Student: How does a small protein hold on to a site that offers the edge of a strand, with polar backbone groups to satisfy, beside a greasy patch on a helix? The target is a DUF35 domain-containing protein from Gammaproteobacteria, and the design is a 64-residue minibinder.

Target: MTELTTNLQWNLHCDFSQPQGELYSQFMSALKDKVFLGTKIGEKSYFPVKQFCSTTYQEPEKVLESDGVGVVESFTIYNKKPSRVAFPGADLTVEAPYIVAAISVHNSSQSFFHFLSGVDIDNPLALLKSIKAGLEVRPVWAENRQGNILDILYFEPVSS

Starting binder: SSSDALAFALKYGQFFYTKREGNEEVLRMAEEYLAEMRRDPDADPEDIEMVELTIRILREYLAD

A model of the two together, with the target as the first chain:
């Protein structure tokens, strides 16, 4: 956990110093049922699951369920070239342009990074002007889900 | 002067917050980063153009 870059870390994450495979496996398995798992640690809730609060040394008190609806906190438009995105069980070349958003699932004290679609990627100024109190988004679920992060294809505005 | 994540996002794409005050910070950091890139003889001209575009968008957004 000593070198963390904020908006790309989740897709590259394997924190070997603190992972609990069981909780991570539960999170991935629940995606097959369109359930977005989180954990409660102390007074805070975290979506997706968080095994351990490294600052307070507290462990999860319980597992929480969500439909994955949240708000966009920030986004990056990637314009230049395809990039490779690797998940457990999937290895993708993603064609530019595309958006990766930092999404705060409701009640979460952390962000989840994933693809964002359903917005006008070619007109960032208009997009910024249209967003008032944040952009509320929902997951778009794959029809055939296999228990990995791509069971959510992307997030989209709830008003679309 | 700025977070490594923001510098990375500005190099590879166009980064925005959804809230106005976040974008005021992005603009300030992007202007600093552009000045650094213009002093770097190895800076990629396409990266400079991307940061210039981000700055132009944010200046117009924040002037409103």
């Amino acid at each position: 956990m000593t070198e963390l870059t904020t908006n790309l870390q989740w897709n590259l994450h394997c924190d070997f110093s603190q992972p609990q495979g069981e909780l991570y496996s539960q999170f991935m398995s629940a995606l097959k049922d369109k359930v977005f798992l989180g954990t409660k640690i102390g007074e805070k809730s975290y979506f997706p699951v968080k095994q351990f609060c490294s600052t307070t040394y507290q462990e999860p008190e319980k597992v929480l369920e969500s439909d994955g609806v949240g708000v966009v906190e920030s986004f990056t438009i990637y314009n230049k070239k395809p990039s490779r995105v690797a998940f457990p069980g999937a290895d993708l070349t993603v064609e530019a342009p595309y958006i990766v958003a930092a999404i705060s699932v409701h009640n979460s004290s952390q962000s989840f990074f994933h693809f964002l679609s359903g917005v006008d990627i070619d007109n960032p100024l208009a997009l910024l002007k249209s967003i008032k109190a944040g952009l509320e988004v929902r997951p778009v679920w794959a029809e055939n889900r296999q228990g990995n992060i791509l069971d959510i294809l992307y997030f989209e505005p709830v008003s679309s | 002067s700025s977070s490594d994540a923001l510098a990375f996002a500005l190099k590879y794409g166009q980064f925005f917050y959804t809230k106005r005050e976040g974008n005021e910070e992005v603009l300030r950091m992007a202007e600093e980063y552009l000045a650094e890139m213009r002093r770097d003889p190895d800076a990629d001209p396409e990266d400079i153009e991307m940061v210039e575009l981000t700055i132009r968008i944010l200046r117009e957004y924040l002037a409103d």

Tutor: The starting design lays its strand along target residues E73 to I77, while its third helix covers target P124, L125, L128 and K129. All structures and binding outcomes here are computed, not measured. Each round makes substitutions in the reference, the best binder so far.

Student: Should A9S + Y12->K + E46->P + D47->A be considered a downgrade from the start?

Tutor: Yes, a large predicted downgrade. Binder Y12 rests against target Y78, and D47 forms a salt bridge with target K80. None of the new residues keeps a steady contact, and the binder shifts, weakening contacts along its strand. The blame cannot be assigned to any one substitution.

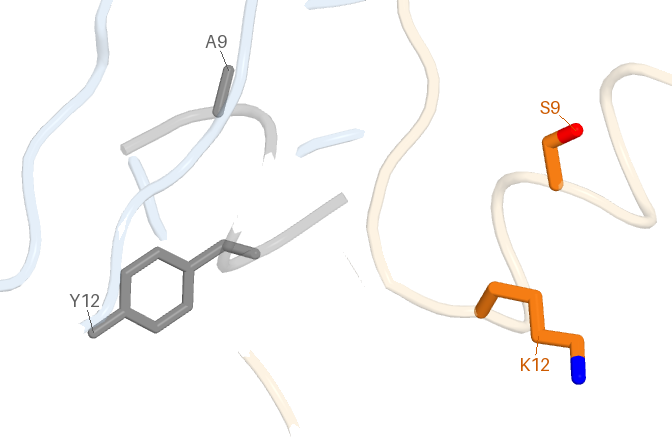
Y12->K and A9->S, with the old binder laid onto the new pose; old side chains are gray, new ones orange, and target residues, blue in other close-ups, are too distant to draw. These views use one predicted model apiece and draw its polar contacts as dashes; some don't hold up in repeat predictions, and the text doesn't count them.

Student: Is I57->L + Y61->L expected to enhance or reduce affinity?

Tutor: It is expected to reduce it sharply. Binder I57 sits against target P124 and L125, which leucine only grazes. Binder Y61 spans target L128 and K129, while leucine reaches just L128. The pose moves, and binder T18 loses its hold on target V72. This patch probably needs shape and reach as well as greasiness.

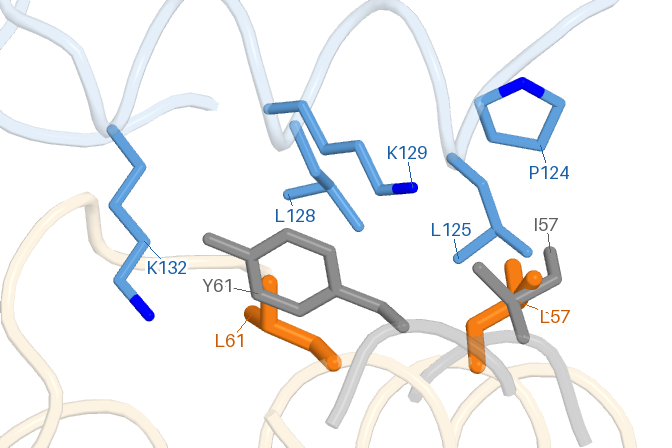
Y61->L and I57->L beside target P124, L125, L128 and K129.

Student: How would you describe the impact of Q14->Y + Y17->F + D47->P + D64->S?

Tutor: Strongly negative, the prediction says. Binder position 14 trades its backbone hydrogen bond with target I77 for contact with Y78. Binder F17 meets target F75, P124 and L128, normally the partners of F16, which suggests that the strand has slipped out of register. Binder E46 takes over the salt bridge to target K80, evidently without compensating.

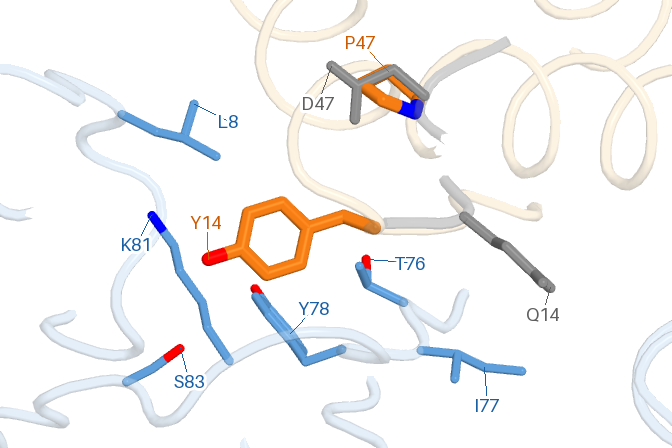
Q14->Y and D47->P near target I77, Y78 and K81, with the old binder laid onto the new pose.

Student: Is binding lower or higher after Y12->N + K19->S?

Tutor: Higher, as modelled, and this becomes the reference. Binder N12 still lies against target Y78, so that contact needs no ring at position 12. Binder position 19 has no steady contact either way. Elsewhere, binder K11 gains a backbone hydrogen bond to target K80, and D64 a salt bridge with target K129. The pair may let the binder settle better, but shares the credit.

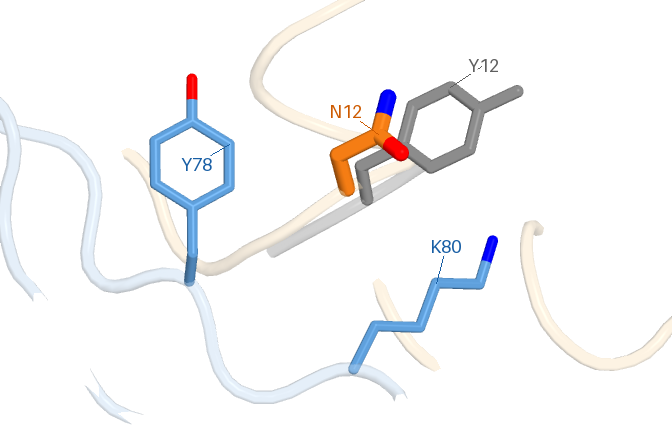
Y12->N beside target Y78 and K80.

Student: Would Y17->S tighten or loosen the grip?

Tutor: It is predicted to tighten it, and is carried forward. On the binder's strand, the tyrosine leans on target S74, whereas serine only brushes target E73, S74, F75 and L128. The contacts do not explain the gain, though less bulk may let the strands pair more comfortably.

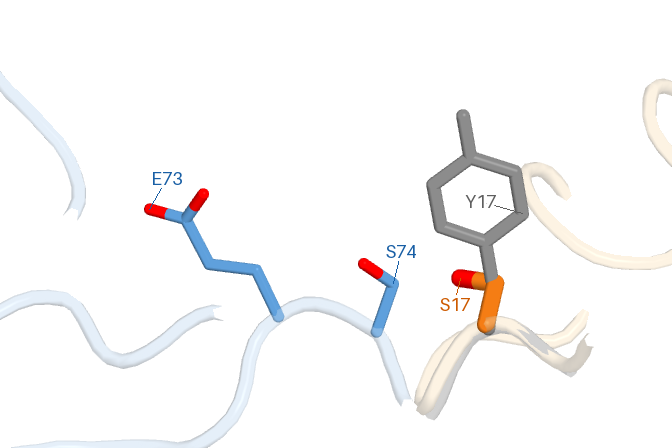
Y17->S beside target E73 and S74.

Student: Is F16->Y + D64->Y a downgrade?

Tutor: No, essentially a lateral move in the prediction, so the reference stays. Like phenylalanine, binder Y16 bonds to the backbone of target F75 and nestles among F75, P124 and L128. Binder Y64 makes firmer contact with target K129 than the aspartate now does, with no net benefit.

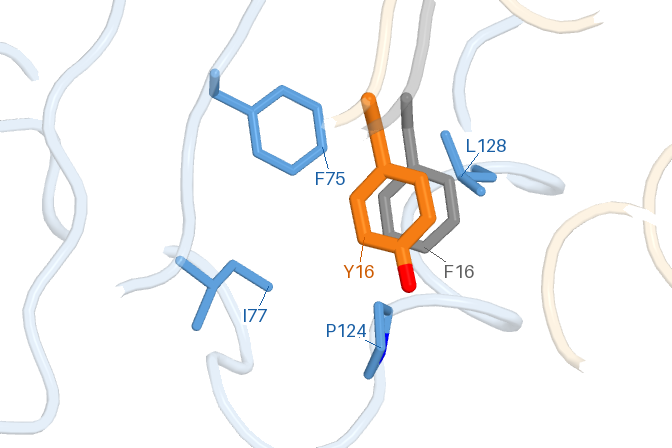
F16->Y among target F75, I77, P124 and L128.

Student: Should F16->A + S17->K enhance affinity or reduce it?

Tutor: A large reduction is expected, and no reliable bound arrangement emerges. Alanine removes the ring that lies among target F75, P124 and L128, while lysine puts a long, charged chain where serine sits near target S74. Either could be responsible.

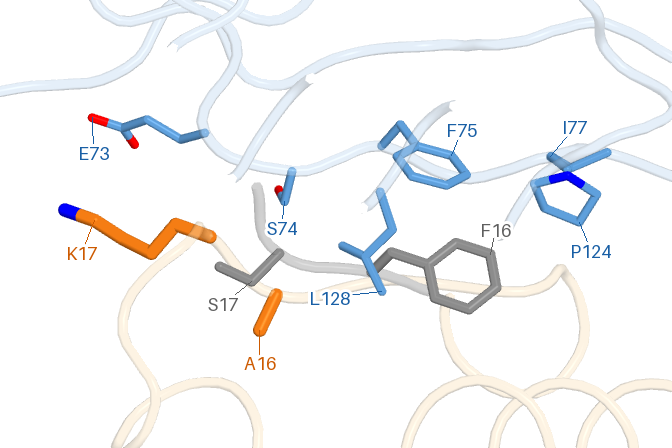
F16->A and S17->K near target S74, F75, P124 and L128.

Student: What is the impact of Q14->D + T18->W?

Tutor: Very negative, most likely, with the binder's placement left uncertain. In the reference, binder Q14 hydrogen-bonds to target I77 and N79. Binder T18 bonds to the backbone of target V72 and E73 and fits against V72, F75 and I131. Tryptophan lacks threonine's hydroxyl and may be too large, though the new charge at 14 could also contribute.

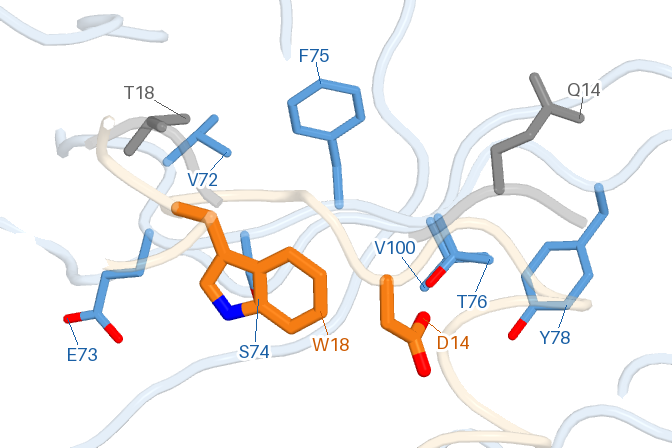
T18->W and Q14->D near target V72, E73, F75 and Y78, with the variant laid onto the earlier pose.

Student: Is binding lower or higher with Q14->L alone?

Tutor: Neither; it is computed to be essentially the same, and the reference holds. Leucine gives up the hydrogen bond to target N79 but keeps the backbone bond to I77. The bond to N79 therefore seems dispensable.

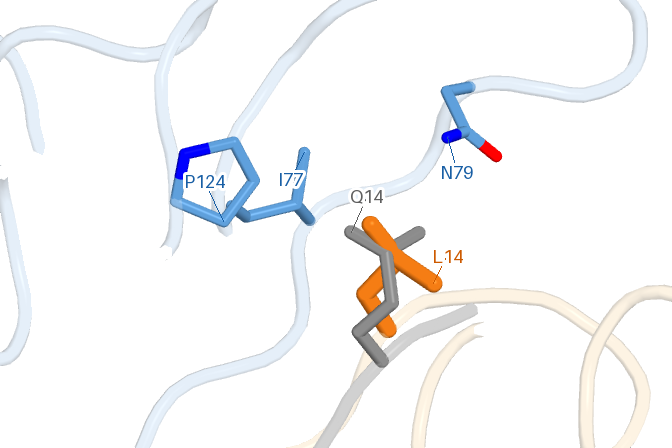
Q14->L beside target I77, N79 and P124.

Student: Would F16->S tighten the hold or loosen it?

Tutor: Loosen it greatly, by prediction, leaving no dependable pose. Here position 16 changes alone. Serine could still offer its backbone to target F75, but cannot fill the hydrophobic space among F75, P124 and L128. Burying a large side chain there appears essential.

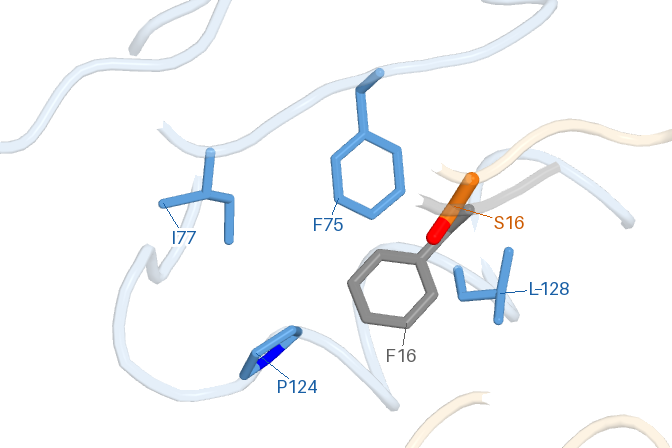
F16->S among target F75, I77, P124 and L128.

Student: Should S3->Y + F8->Y + Q14->L + D47->E count as a downgrade?

Tutor: No, a predicted upgrade, and all four enter the reference. Binder Y8 keeps a ring against target Y78, L14 keeps the backbone bond to target I77, and Y3 makes no lasting contact. Binder positions 47 and 11 both lose their bonds to target K80, so those look optional. Q14->L was neutral alone, and the contacts leave this gain unexplained.

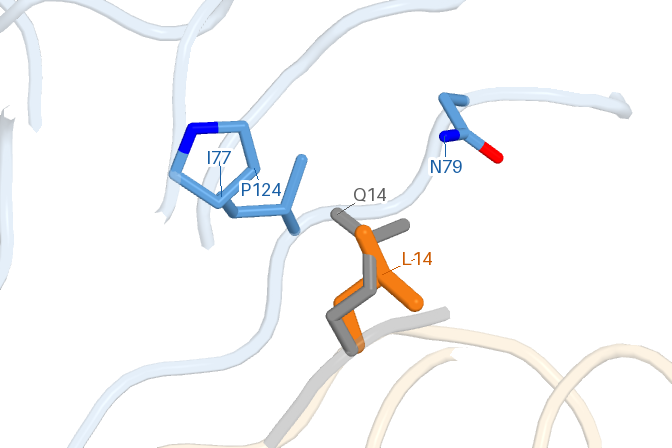
Q14->L beside target I77, N79 and P124.

Student: Is Y8->R + L14->M expected to be enhancing or reducing?

Tutor: Strongly reducing is the expectation. Binder M14 keeps the backbone bond and adds side-chain contact with target I77, but R8 leaves target Y78 and the binder moves. Losing the ring-to-ring contact is the likelier cause, although it is not isolated.

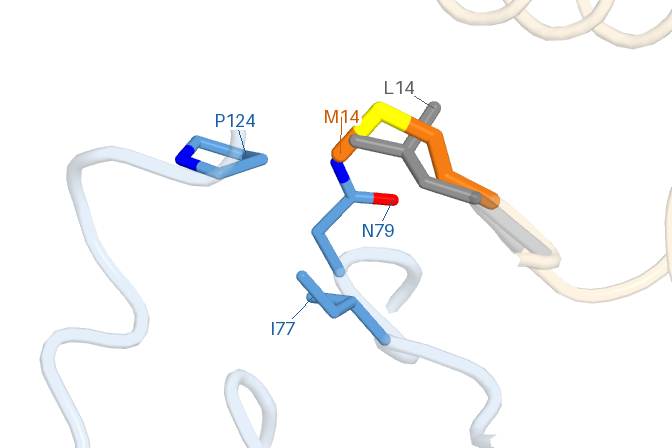
L14->M beside target I77, N79 and P124.

Student: How would you describe the effect of L6->I + F16->Y + R28->L + E60->D?

Tutor: Heavily negative, as computed. Binder Y16 misses target P124 this time, and the shorter D60 scarcely reaches target L125, which glutamate lies against. Binder positions 6 and 28 have no steady target contact, but could affect the fold. Since Y16 was tolerated earlier, it is hard to blame alone.

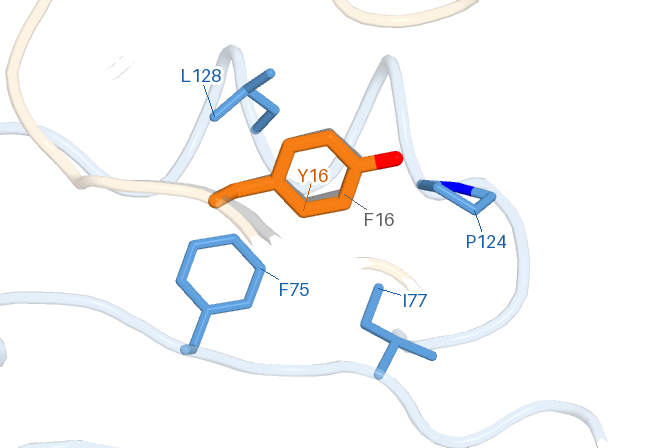
F16->Y among target F75, I77, P124 and L128.

Student: Is binding lower or higher after F16->L + E60->I?

Tutor: Lower in the prediction, though without a collapse. Binder L16 keeps target F75 and L128 but loses P124, and I60 still contacts target L125. The pose shifts, bringing binder L14 against target I77 and P124. Leucine seems only a partial stand-in for the ring, though position 60 may contribute.

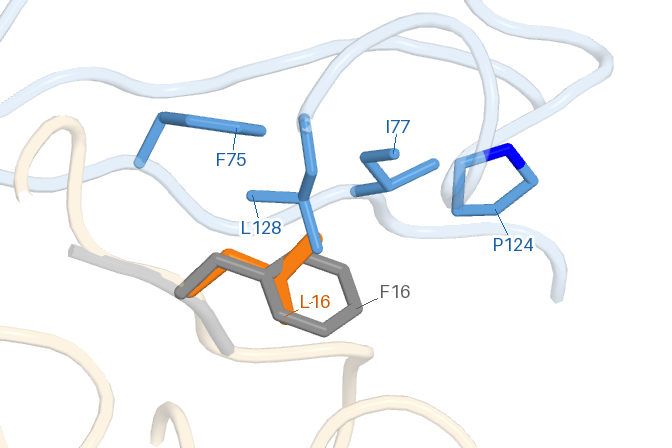
F16->L among target F75, I77, P124 and L128.

Student: Would Y8->T + F16->M + S17->D + N23->F tighten or loosen the grip?

Tutor: It is predicted to loosen it severely, with no trustworthy pose. The binder loses the rings that face target Y78 and F75, gains a negative charge near target E73, and adds bulk where N23 skims target L128. Any of these could matter.

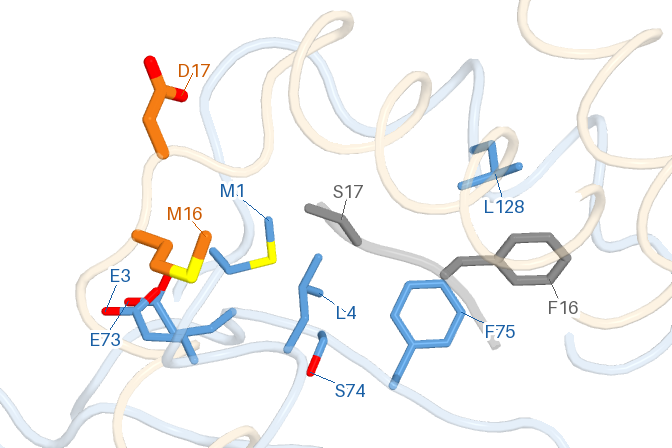
F16->M and S17->D near target E73, S74, F75 and L128, with the variant laid onto the earlier pose.

Student: Is S2->D + L6->R + A9->L + G13->A a downgrade?

Tutor: Yes, a steep predicted one, and the binder finds no convincing placement. In the reference, binder S2 hydrogen-bonds to the backbone of target T5, A9 sits against target T76, and loop residue G13 passes close to target T76 through Y78. Larger side chains might crowd the strand or strain the loop, but the causes cannot be separated.

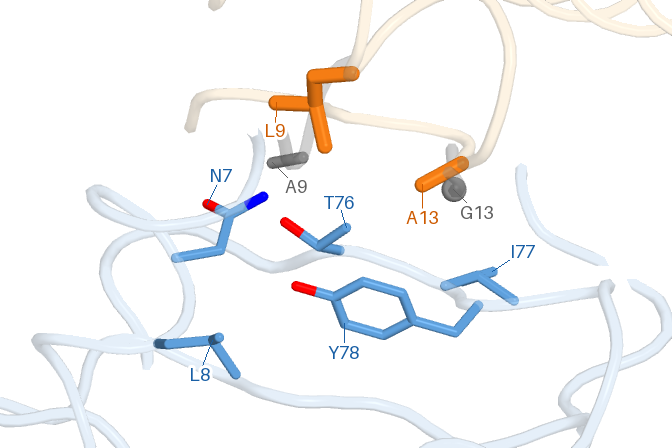
A9->L and G13->A near target L8, T76, I77 and Y78.

Student: Is L6->F + G22->V expected to enhance or reduce affinity?

Tutor: To reduce it considerably, the prediction says. Neither binder position holds the target steadily in the reference, and V22 merely grazes target E3. Yet the pose changes, and binder T18 exchanges target V72 and F75 for contacts with E73 and K132. The added bulk may disturb how the binder's helices sit.

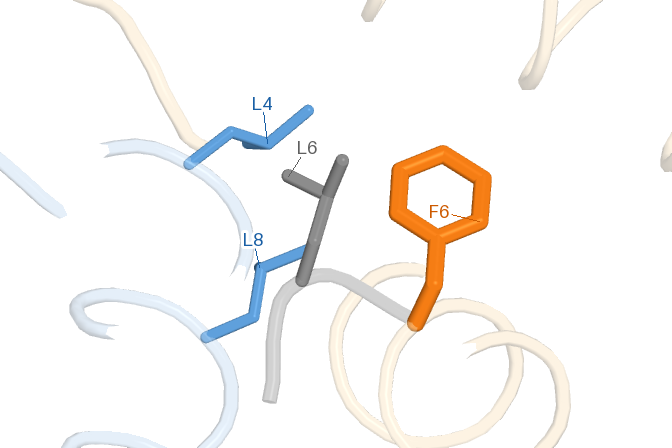
L6->F near target L4 and L8.

Student: Which design comes out best overall?

Tutor: The one carrying S3->Y + F8->Y + Y12->N + Q14->L + Y17->S + K19->S + D47->E. It is predicted to bind far better than the start, with a confidently modelled interface.

Final binder: SSYDALAYALKNGLFFSTSREGNEEVLRMAEEYLAEMRRDPDADPEEIEMVELTIRILREYLAD

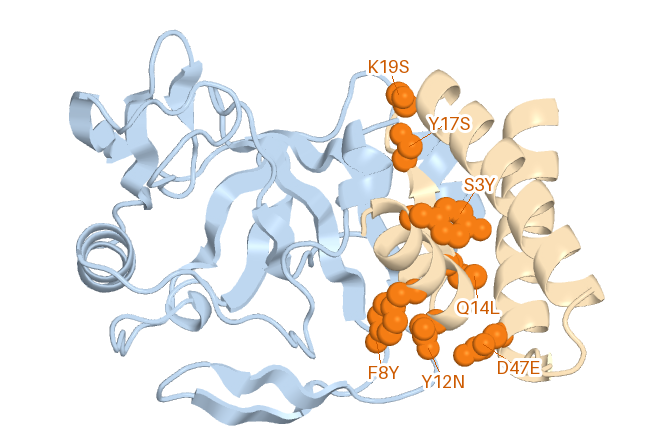
The final complex, with the target pale blue, the binder pale orange and side chains that differ from the start as orange spheres.

Student: So what does this target want from a binder?

Tutor: The predictions favor a strand held in register, with binder positions 14, 16 and 18 pairing with the backbone of target I77, F75 and E73. The best-supported need is a large hydrophobic side chain at 16, preferably aromatic, among target F75, P124 and L128. Serine beats tyrosine at 17, and glutamine or leucine serves at 14.

On less direct evidence, they favor threonine at binder position 18, a ring at 8 against target Y78, small residues at 9 and 13, and I57, E60 and Y61 covering the target's helix from P124 to K129. A salt bridge to target K80 appears optional. Avoid a small residue at 16 above all, and be wary of charge at 17, shorter side chains at 60 and 61, and added bulk that could displace the strand.